# Designing a minibinder against an archaeal tetratricopeptide repeat protein

The target, a tetratricopeptide repeat protein from Archaea: MTGLFGKKSNKKESSVRNQMKELRKLVKDKQYDKAIKVGDGILRKTPHNHDVHFIIGGIYYMRGKLKTALIHFDEALKIGEYDPDVLLLKANAHFKLGQIKDSIASCEKLKEIDPKNKSLKELESKIQQRNKN

The starting binder, a minibinder of 93 residues: MDIEEMVEMLEDSRDKLPPEERLELIDELIEALEKEVKKNRKSNDSKNKKSNKRLLRILRILYELRYEYRKMAGDDGFDPDDVVEEMLGFDDQ

The predicted pose of the binder on its target:
């Protein structure tokens, strides 16, 4: 199969691209239940789609479904291991769950690529306040 | 295909491909670079440590470009910063 650098798309890629446009519109319009349904459909075709996992994980994060969000964030990181947005959300989700070691691990990975990230510094401060003993 | 060839293809595509297809090229290059960083991190060689510092700087640039192209690809307004901002926004009481 020709990779993306072959500059050709096949029918499957064109269909996913159209569904991604629909997904993005639903998220913009805050139609999150519909967005999850469309996203699930994309994942049946491309189970490791980074952007879909990021978006769906974000929706679950906003709904307080942090464990479900982390499943999606972990899938997103399989391809974009150093994605700063996903790492930050993962670190915050772990922090909110009281999983401080996992939060620190995500912060350390984010620090490797973006050490001056303001949200990272804020989270690290919160973690240090918890770890004062 | 090696990283140098992928970068050349990305630069050659600047005015020839729509933003969503350029985003796909950026994602493939990111994947390739991250595999190299992971490989080098398992080494105790100081040369690989300095090489990883360069690779991580390139990755940062690619993720910034990825943000720009994702924005262009979502003409009806999916903006990853808006999604992240909402997800990291105000604490509910």
């Amino acid at each position: 199969m020709t990779g993306l650098f072959g500059k050709k798309s096949n029918k499957k890629e064109s269909s996913v691209r159209n569904q991604m446009k629909e997904l993005r519109k639903l998220v913009k319009d805050k139609q999150y239940d519909k967005a999850i349904k469309v996203g699930d459909g994309i994942l049946r075709k491309t189970p490791h789609n980074h952007d879909v996992h990021f978006i769906i994980g974000g929706i679950y994060y906003m709904r307080g479904k942090l464990k479900t969000a982390l499943i999606h964030f972990d899938e997103a990181l399989k391809i974009g291991e150093y994605d700063p947005d996903v790492l930050l959300l993962k670190a915050n989700a772990h922090f909110k769950l009281g999983q401080i070691k996992d939060s620190i691990a995500s912060c350390e990975k984010l620090k490797e690529i973006d050490p001056k990230n303001k949200s990272l510094k804020e989270l690290e401060s919160k973690i240090q306040q918890r770890n004062k003993n | 295909m090696d990283i140098e060839e992928m970068v050349e293809m990305l630069e050659d595509s600047r005015d020839k491909l729509p933003p969503e297809e350029r985003l796909e090229l950026i994602d493939e290059l990111i994947e390739a670079l991250e595999k190299e960083v992971k490989k080098n991190r398992k080494s105790n060689d100081s040369k690989n440590k300095k090489s990883n510092k360069r690779l991580l700087r390139i990755l940062r640039i690619l993720y910034e470009l990825r943000y720009e192209y994702r924005k262009m690809a979502g003409d009806d307004g999916f903006d990853p910063d808006d999604v992240v901002e909402e997800m990291l926004g105000f604490d509910d009481q």

The site spans several target helices and loops. It includes an acidic stretch from G80 to D85, a largely nonpolar patch around F54, G58, Y61, M62 and L89, and basic residues such as R24 and K30. The starting binder meets it mainly with helices 2, 3 and 4.

Every structure and every effect on binding here comes from a computer prediction, not a measurement. Each mutant is built on and compared with the best design so far, called the template.

## R66Q

Q: Is R66Q an improvement over the template?

A: No, it is a predicted step backward. In helix 3, the binder's R66 forms salt bridges with target D51 and D83 and a hydrogen bond with H50. With glutamine, the binder has no reliable modelled placement. A shorter, neutral side chain probably suits this acidic spot less well.

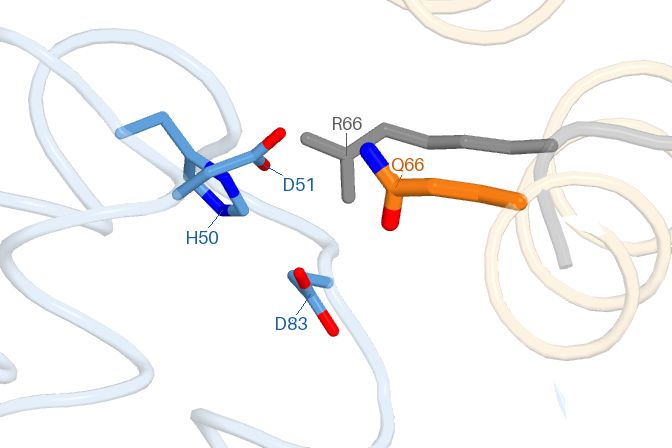
R66Q near target H50, D51 and D83, with the old side chain gray, the new one orange and target residues blue. The close-ups each come from a single predicted structure, whose polar contacts are dashed; some don't hold up in repeat predictions, and the text doesn't count them.

## E28Q

Q: Could E28Q boost affinity for the target?

A: No, predicted binding stays about level. The binder's E28, in helix 2, rests against target F5, while glutamine only grazes L4. Binder M6 also picks up target L4, and binder R66 loses its bonds to H50 and D51. The charge at position 28 seems dispensable.

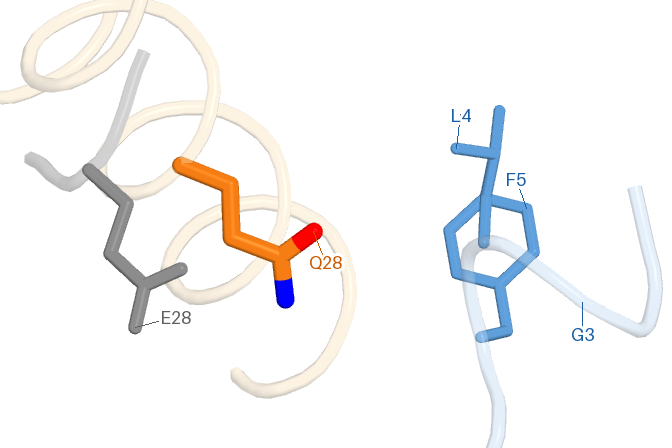
E28Q beside target G3, L4 and F5.

## E31S

Q: Is E31S bad news for binding?

A: No, the predicted news is neutral. Neither glutamate nor serine at this helix 2 position keeps a steady contact with the target. Binder R41 moves away from the like charge of target K109, with no evident benefit.

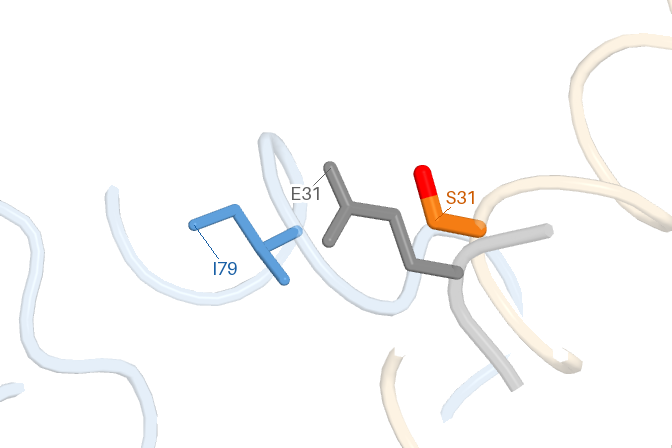
E31S near target I79.

## E28D

Q: Does E28D improve on the template?

A: No, it is predicted to be on par. Aspartate keeps the charge but is one carbon shorter, and the contact with target F5 disappears. Together with E28Q, this suggests that the contact contributes little.

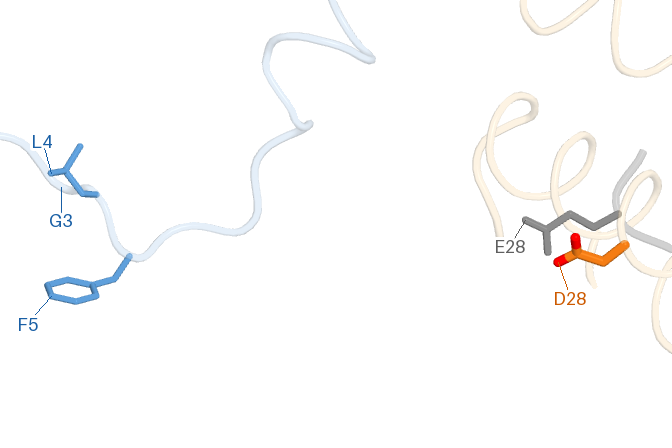
E28D beside target G3, L4 and F5.

## R66F

Q: Could R66F strengthen binding?

A: No, it is expected to weaken it, and the prediction settles on no dependable pose. Phenylalanine offers bulk but cannot form arginine's salt bridges with target D51 and D83. Since both a polar and an aromatic replacement fall short, the positive charge, perhaps with arginine's reach, seems to matter.

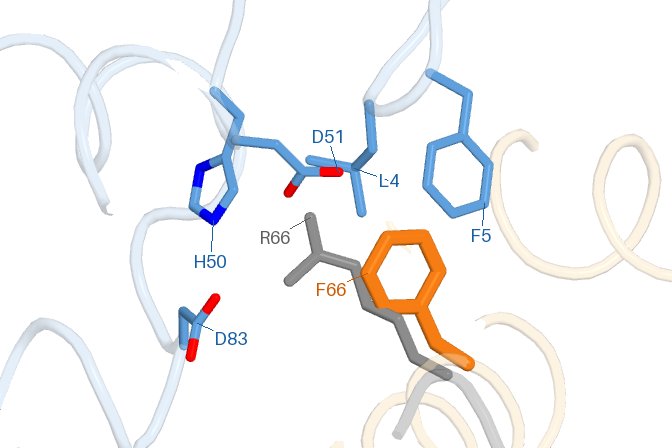
R66F with target L4, F5, H50, D51 and D83.

## V83N

Q: Does V83N spell trouble for binding?

A: No, it is neutral in the prediction. The binder's V83, in helix 4, only brushes target V27, and asparagine finds no lasting partner. On this template there appears to be little to lose here.

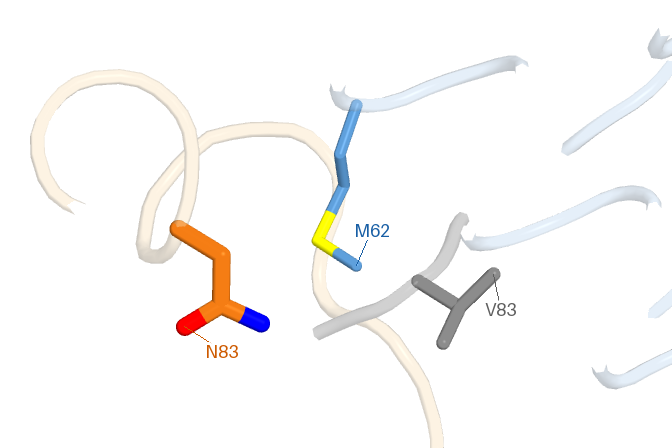
V83N near target M62, with the old binder laid onto the new pose.

## M87F

Q: Is M87F a step up from the template?

A: No, predicted binding is comparable. The binder's M87, in helix 4, lies against target G58, Y61, M62 and L89. Phenylalanine keeps all but Y61, which the binder's L88 now touches along with target N92. The patch seems to accept an aromatic ring without rewarding it.

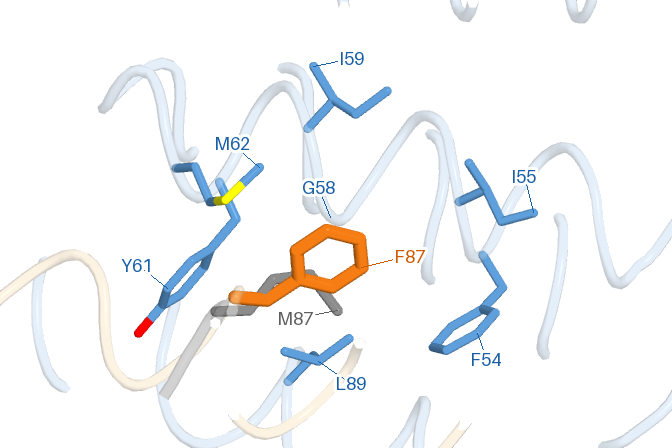
M87F among target F54, I55, G58, I59, Y61, M62 and L89.

## Y63V

Q: Could Y63V raise affinity?

A: No, predicted binding falls sharply. The binder's Y63, in helix 3, nestles among target Y82, D83, P84 and I113, and with valine the complex has no trustworthy pose. Valine is hydrophobic too, but probably much too small to cover the surface that the ring spans.

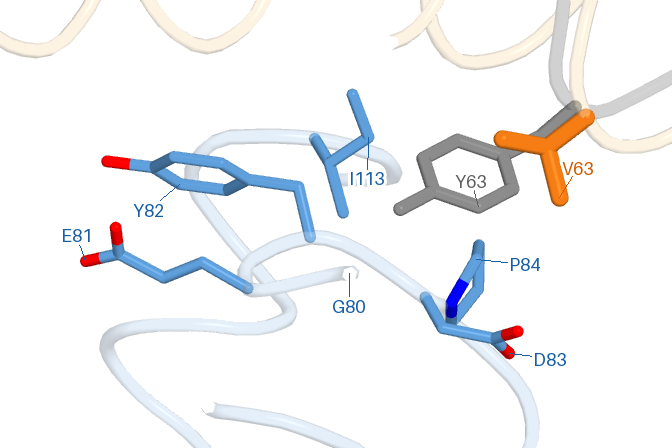
Y63V with target G80 through P84 and I113.

## Y63R+L88E

Q: Is Y63R+L88E bad news for binding?

A: Yes, predicted binding suffers, and the binder's placement is uncertain. Arginine replaces the ring lying against target Y82, P84 and I113, while glutamate replaces a helix 4 leucine touching the target's L88 and L89. Both put charge against nonpolar surface, a plausible cost, but their effects cannot be separated.

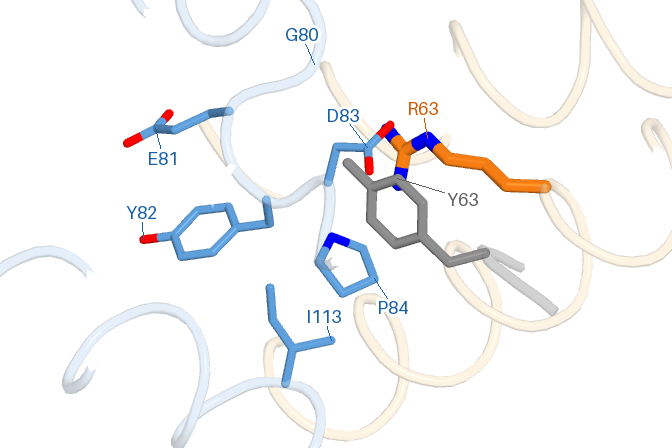
Y63R with target G80 through P84 and I113.

## M6A

Q: Is M6A an improvement?

A: No, it is modelled as on par. Trimming this helix 1 methionine removes its contact with target F5, again suggesting that the target's N-terminal end offers little grip. Meanwhile, binder Y63 gains a hydrogen bond to the target's G80 backbone, and binder L88 reaches N92.

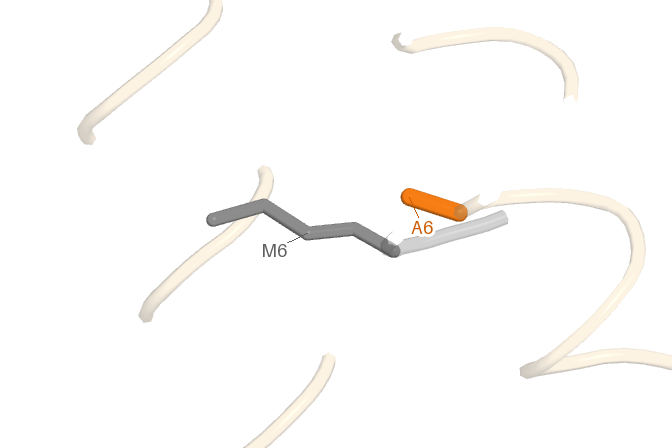
M6A, with the old binder laid onto the new pose and no target residue close enough to draw.

## R70I

Q: Could R70I boost binding?

A: Yes, predicted binding rises greatly, and this mutant becomes the template. The binder's R70, in helix 3, forms a salt bridge with target D51; isoleucine instead leans against target R24. It may suit the nonpolar stem of that arginine while removing a positive charge from its neighborhood.

Nearby contacts shift too. Binder Y67 now hydrogen-bonds to target D83 and touches D85, and binder Y63 bonds to the G80 backbone. Binder R66 gives up its bonds to H50 and D83, so those two are evidently not essential.

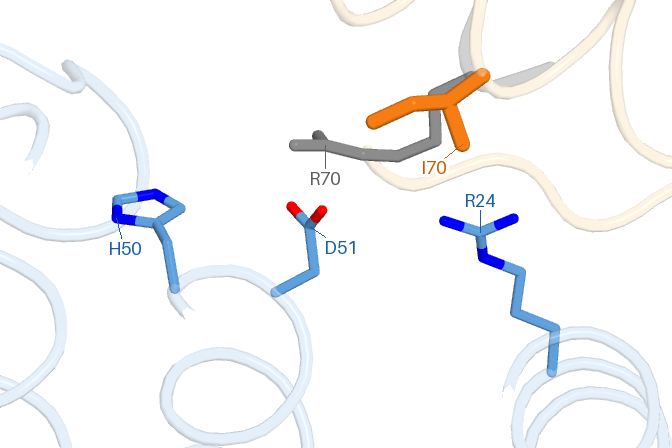
R70I with target R24, H50 and D51.

## Y67K

Q: Does Y67K hurt binding?

A: No, good news: predicted binding rises, and Y67K joins R70I in the template. In helix 3, the tyrosine hydrogen-bonds to target D83 and D85, whereas lysine forms a salt bridge with D85. A full positive charge plausibly suits this acidic stretch better. Helix 4 also gains contacts: binder V83 with target F54, E86 with M62, and M87 with Y61.

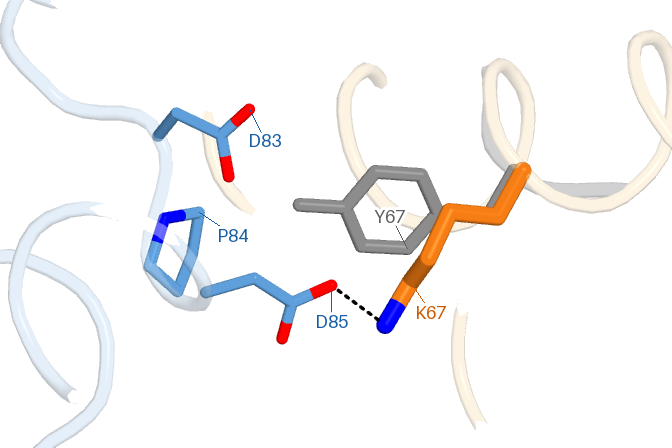
Y67K beside target D83, P84 and D85.

## R60K

Q: Does R60K outdo the template?

A: No, the two are predicted to be about even, so arginine stays. Both side chains at this helix 3 position lie against target I113 and D114. Lysine adds a salt bridge with D114, but an extra modelled bond need not mean a better design.

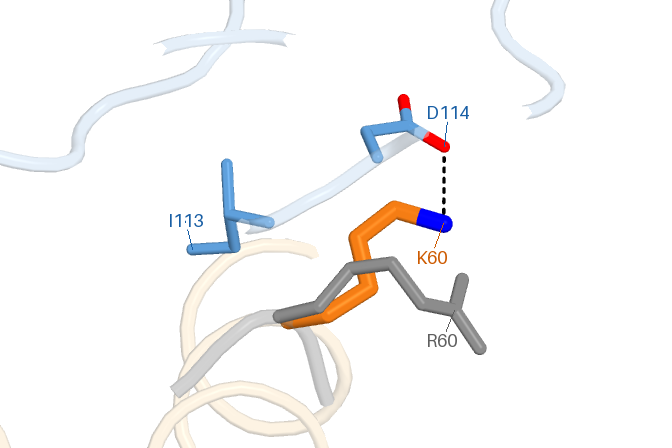
R60K beside target I113 and D114.

## Q93E

Q: Could Q93E tighten binding?

A: No, binding is expected to stay level. The binder's C-terminal residue has no steady target contact as either glutamine or glutamate, so the added charge seems to have nothing to act on.

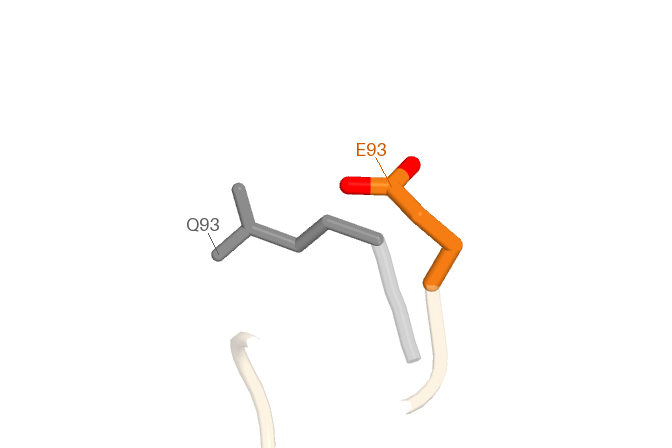
Q93E, with the old binder laid onto the new pose and no target residue near enough to draw.

## L56R

Q: Is L56R bad news?

A: Yes, predicted binding suffers. The binder's L56, in helix 3, sits against target Y82 and E112. Arginine touches E112 and I113 and hydrogen-bonds to the E112 backbone, but leaves Y82. Binder Y63 also loses I113, and binder E86 and M87 lose M62 and Y61 respectively. The new bond apparently fails to repay the lost packing.

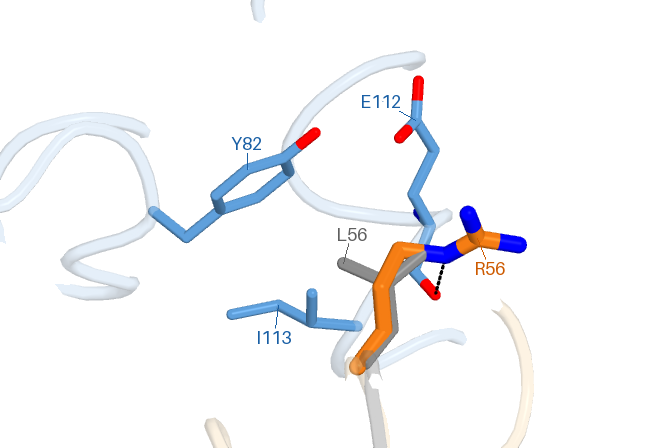
L56R with target Y82, E112 and I113.

## F90L

Q: Is F90L an advance on the template?

A: No, it is on par in the prediction. The binder's F90, in helix 4, touches target M62, and the smaller leucine makes no consistent contact. This edge of the nonpolar patch appears to add little.

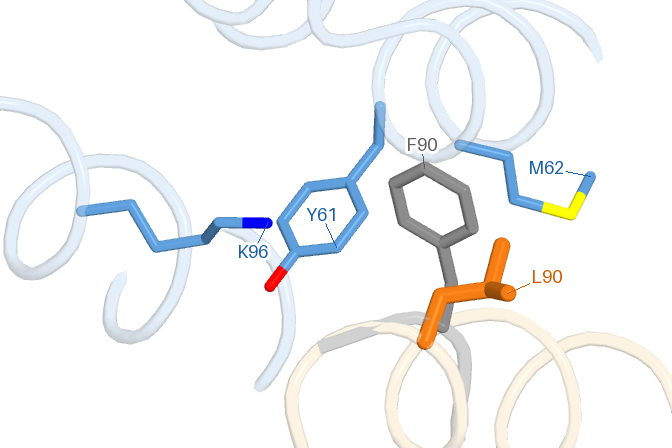
F90L near target Y61, M62 and K96.

## G74S+M87V

Q: Could G74S+M87V boost affinity?

A: Yes, predicted binding improves, and both mutations enter the template. At loop position 74, glycine has no steady target contact and serine just skims target R24. Valine at 87 keeps the methionine's partners, target G58, Y61, M62 and L89. The contacts do not explain the gain. Serine might restrain the loop, or compact valine might fit more snugly, but neither is tested alone.

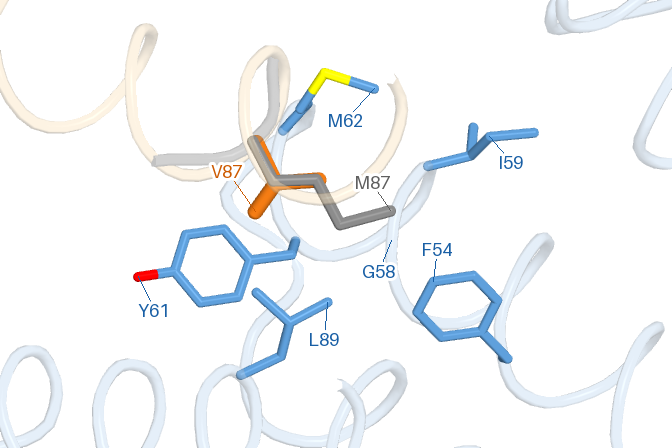
M87V among target F54, G58, I59, Y61, M62 and L89.

## R60K with G74S+M87V in place

Q: Does R60K harm binding on this template?

A: No, the prediction is neutral again, and arginine stays. Both residues touch target I113 and D114, but this time only arginine forms the salt bridge with D114. Binder helix 2 gains contacts with target M1 and F5, to no clear effect. Either basic residue appears adequate here.

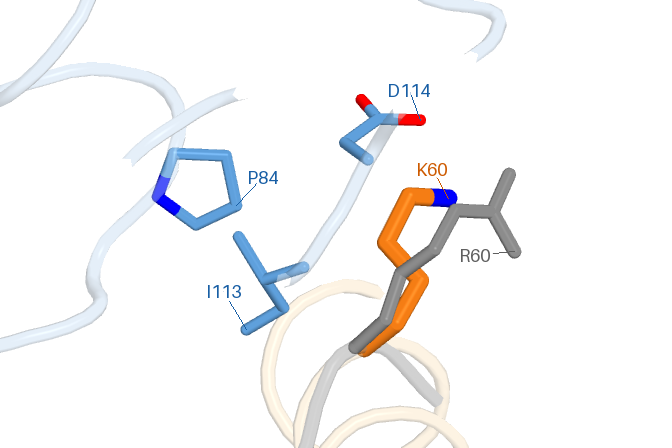
R60K near target P84, I113 and D114.

## The resulting design

The best design carries Y67K+R70I+G74S+M87V. It is predicted to bind far better than the starting binder, with a confidently modelled interface.

Its sequence: MDIEEMVEMLEDSRDKLPPEERLELIDELIEALEKEVKKNRKSNDSKNKKSNKRLLRILRILYELRKEYIKMASDDGFDPDDVVEEVLGFDDQ

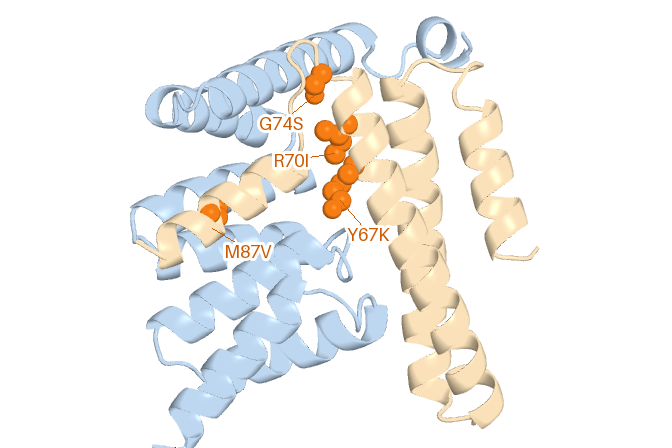
The whole final complex, with the target pale blue, the binder pale orange and side chains that differ from the start as orange spheres.

## What this target wants

The predictions favor a binder whose helix 3 matches the target's chemistry position by position. Keep tyrosine at 63, against target Y82, P84 and I113, and leucine at 56, against Y82. Offer positive charges to the target's aspartates: R66 for D51, K67 for D85, and arginine or lysine at 60 for D114. At 70, beside target R24, isoleucine is strongly favored over arginine, even at the cost of a salt bridge.

On helix 4, the predictions support a nonpolar residue at 87 against target G58, Y61, M62 and L89. Methionine and phenylalanine perform alike, and valine is favored in combination with S74. Binder F78, V84 and L88 add packing, and binder E34 and R41 engage target Y82, though none is tested alone.

The changes to avoid, by these predictions, are valine at 63, the Y63R+L88E pair, a neutral glutamine or phenylalanine at 66, and arginine at 56. The substitutions tried at binder positions 6, 28, 31, 83, 90 and 93 make little predicted difference.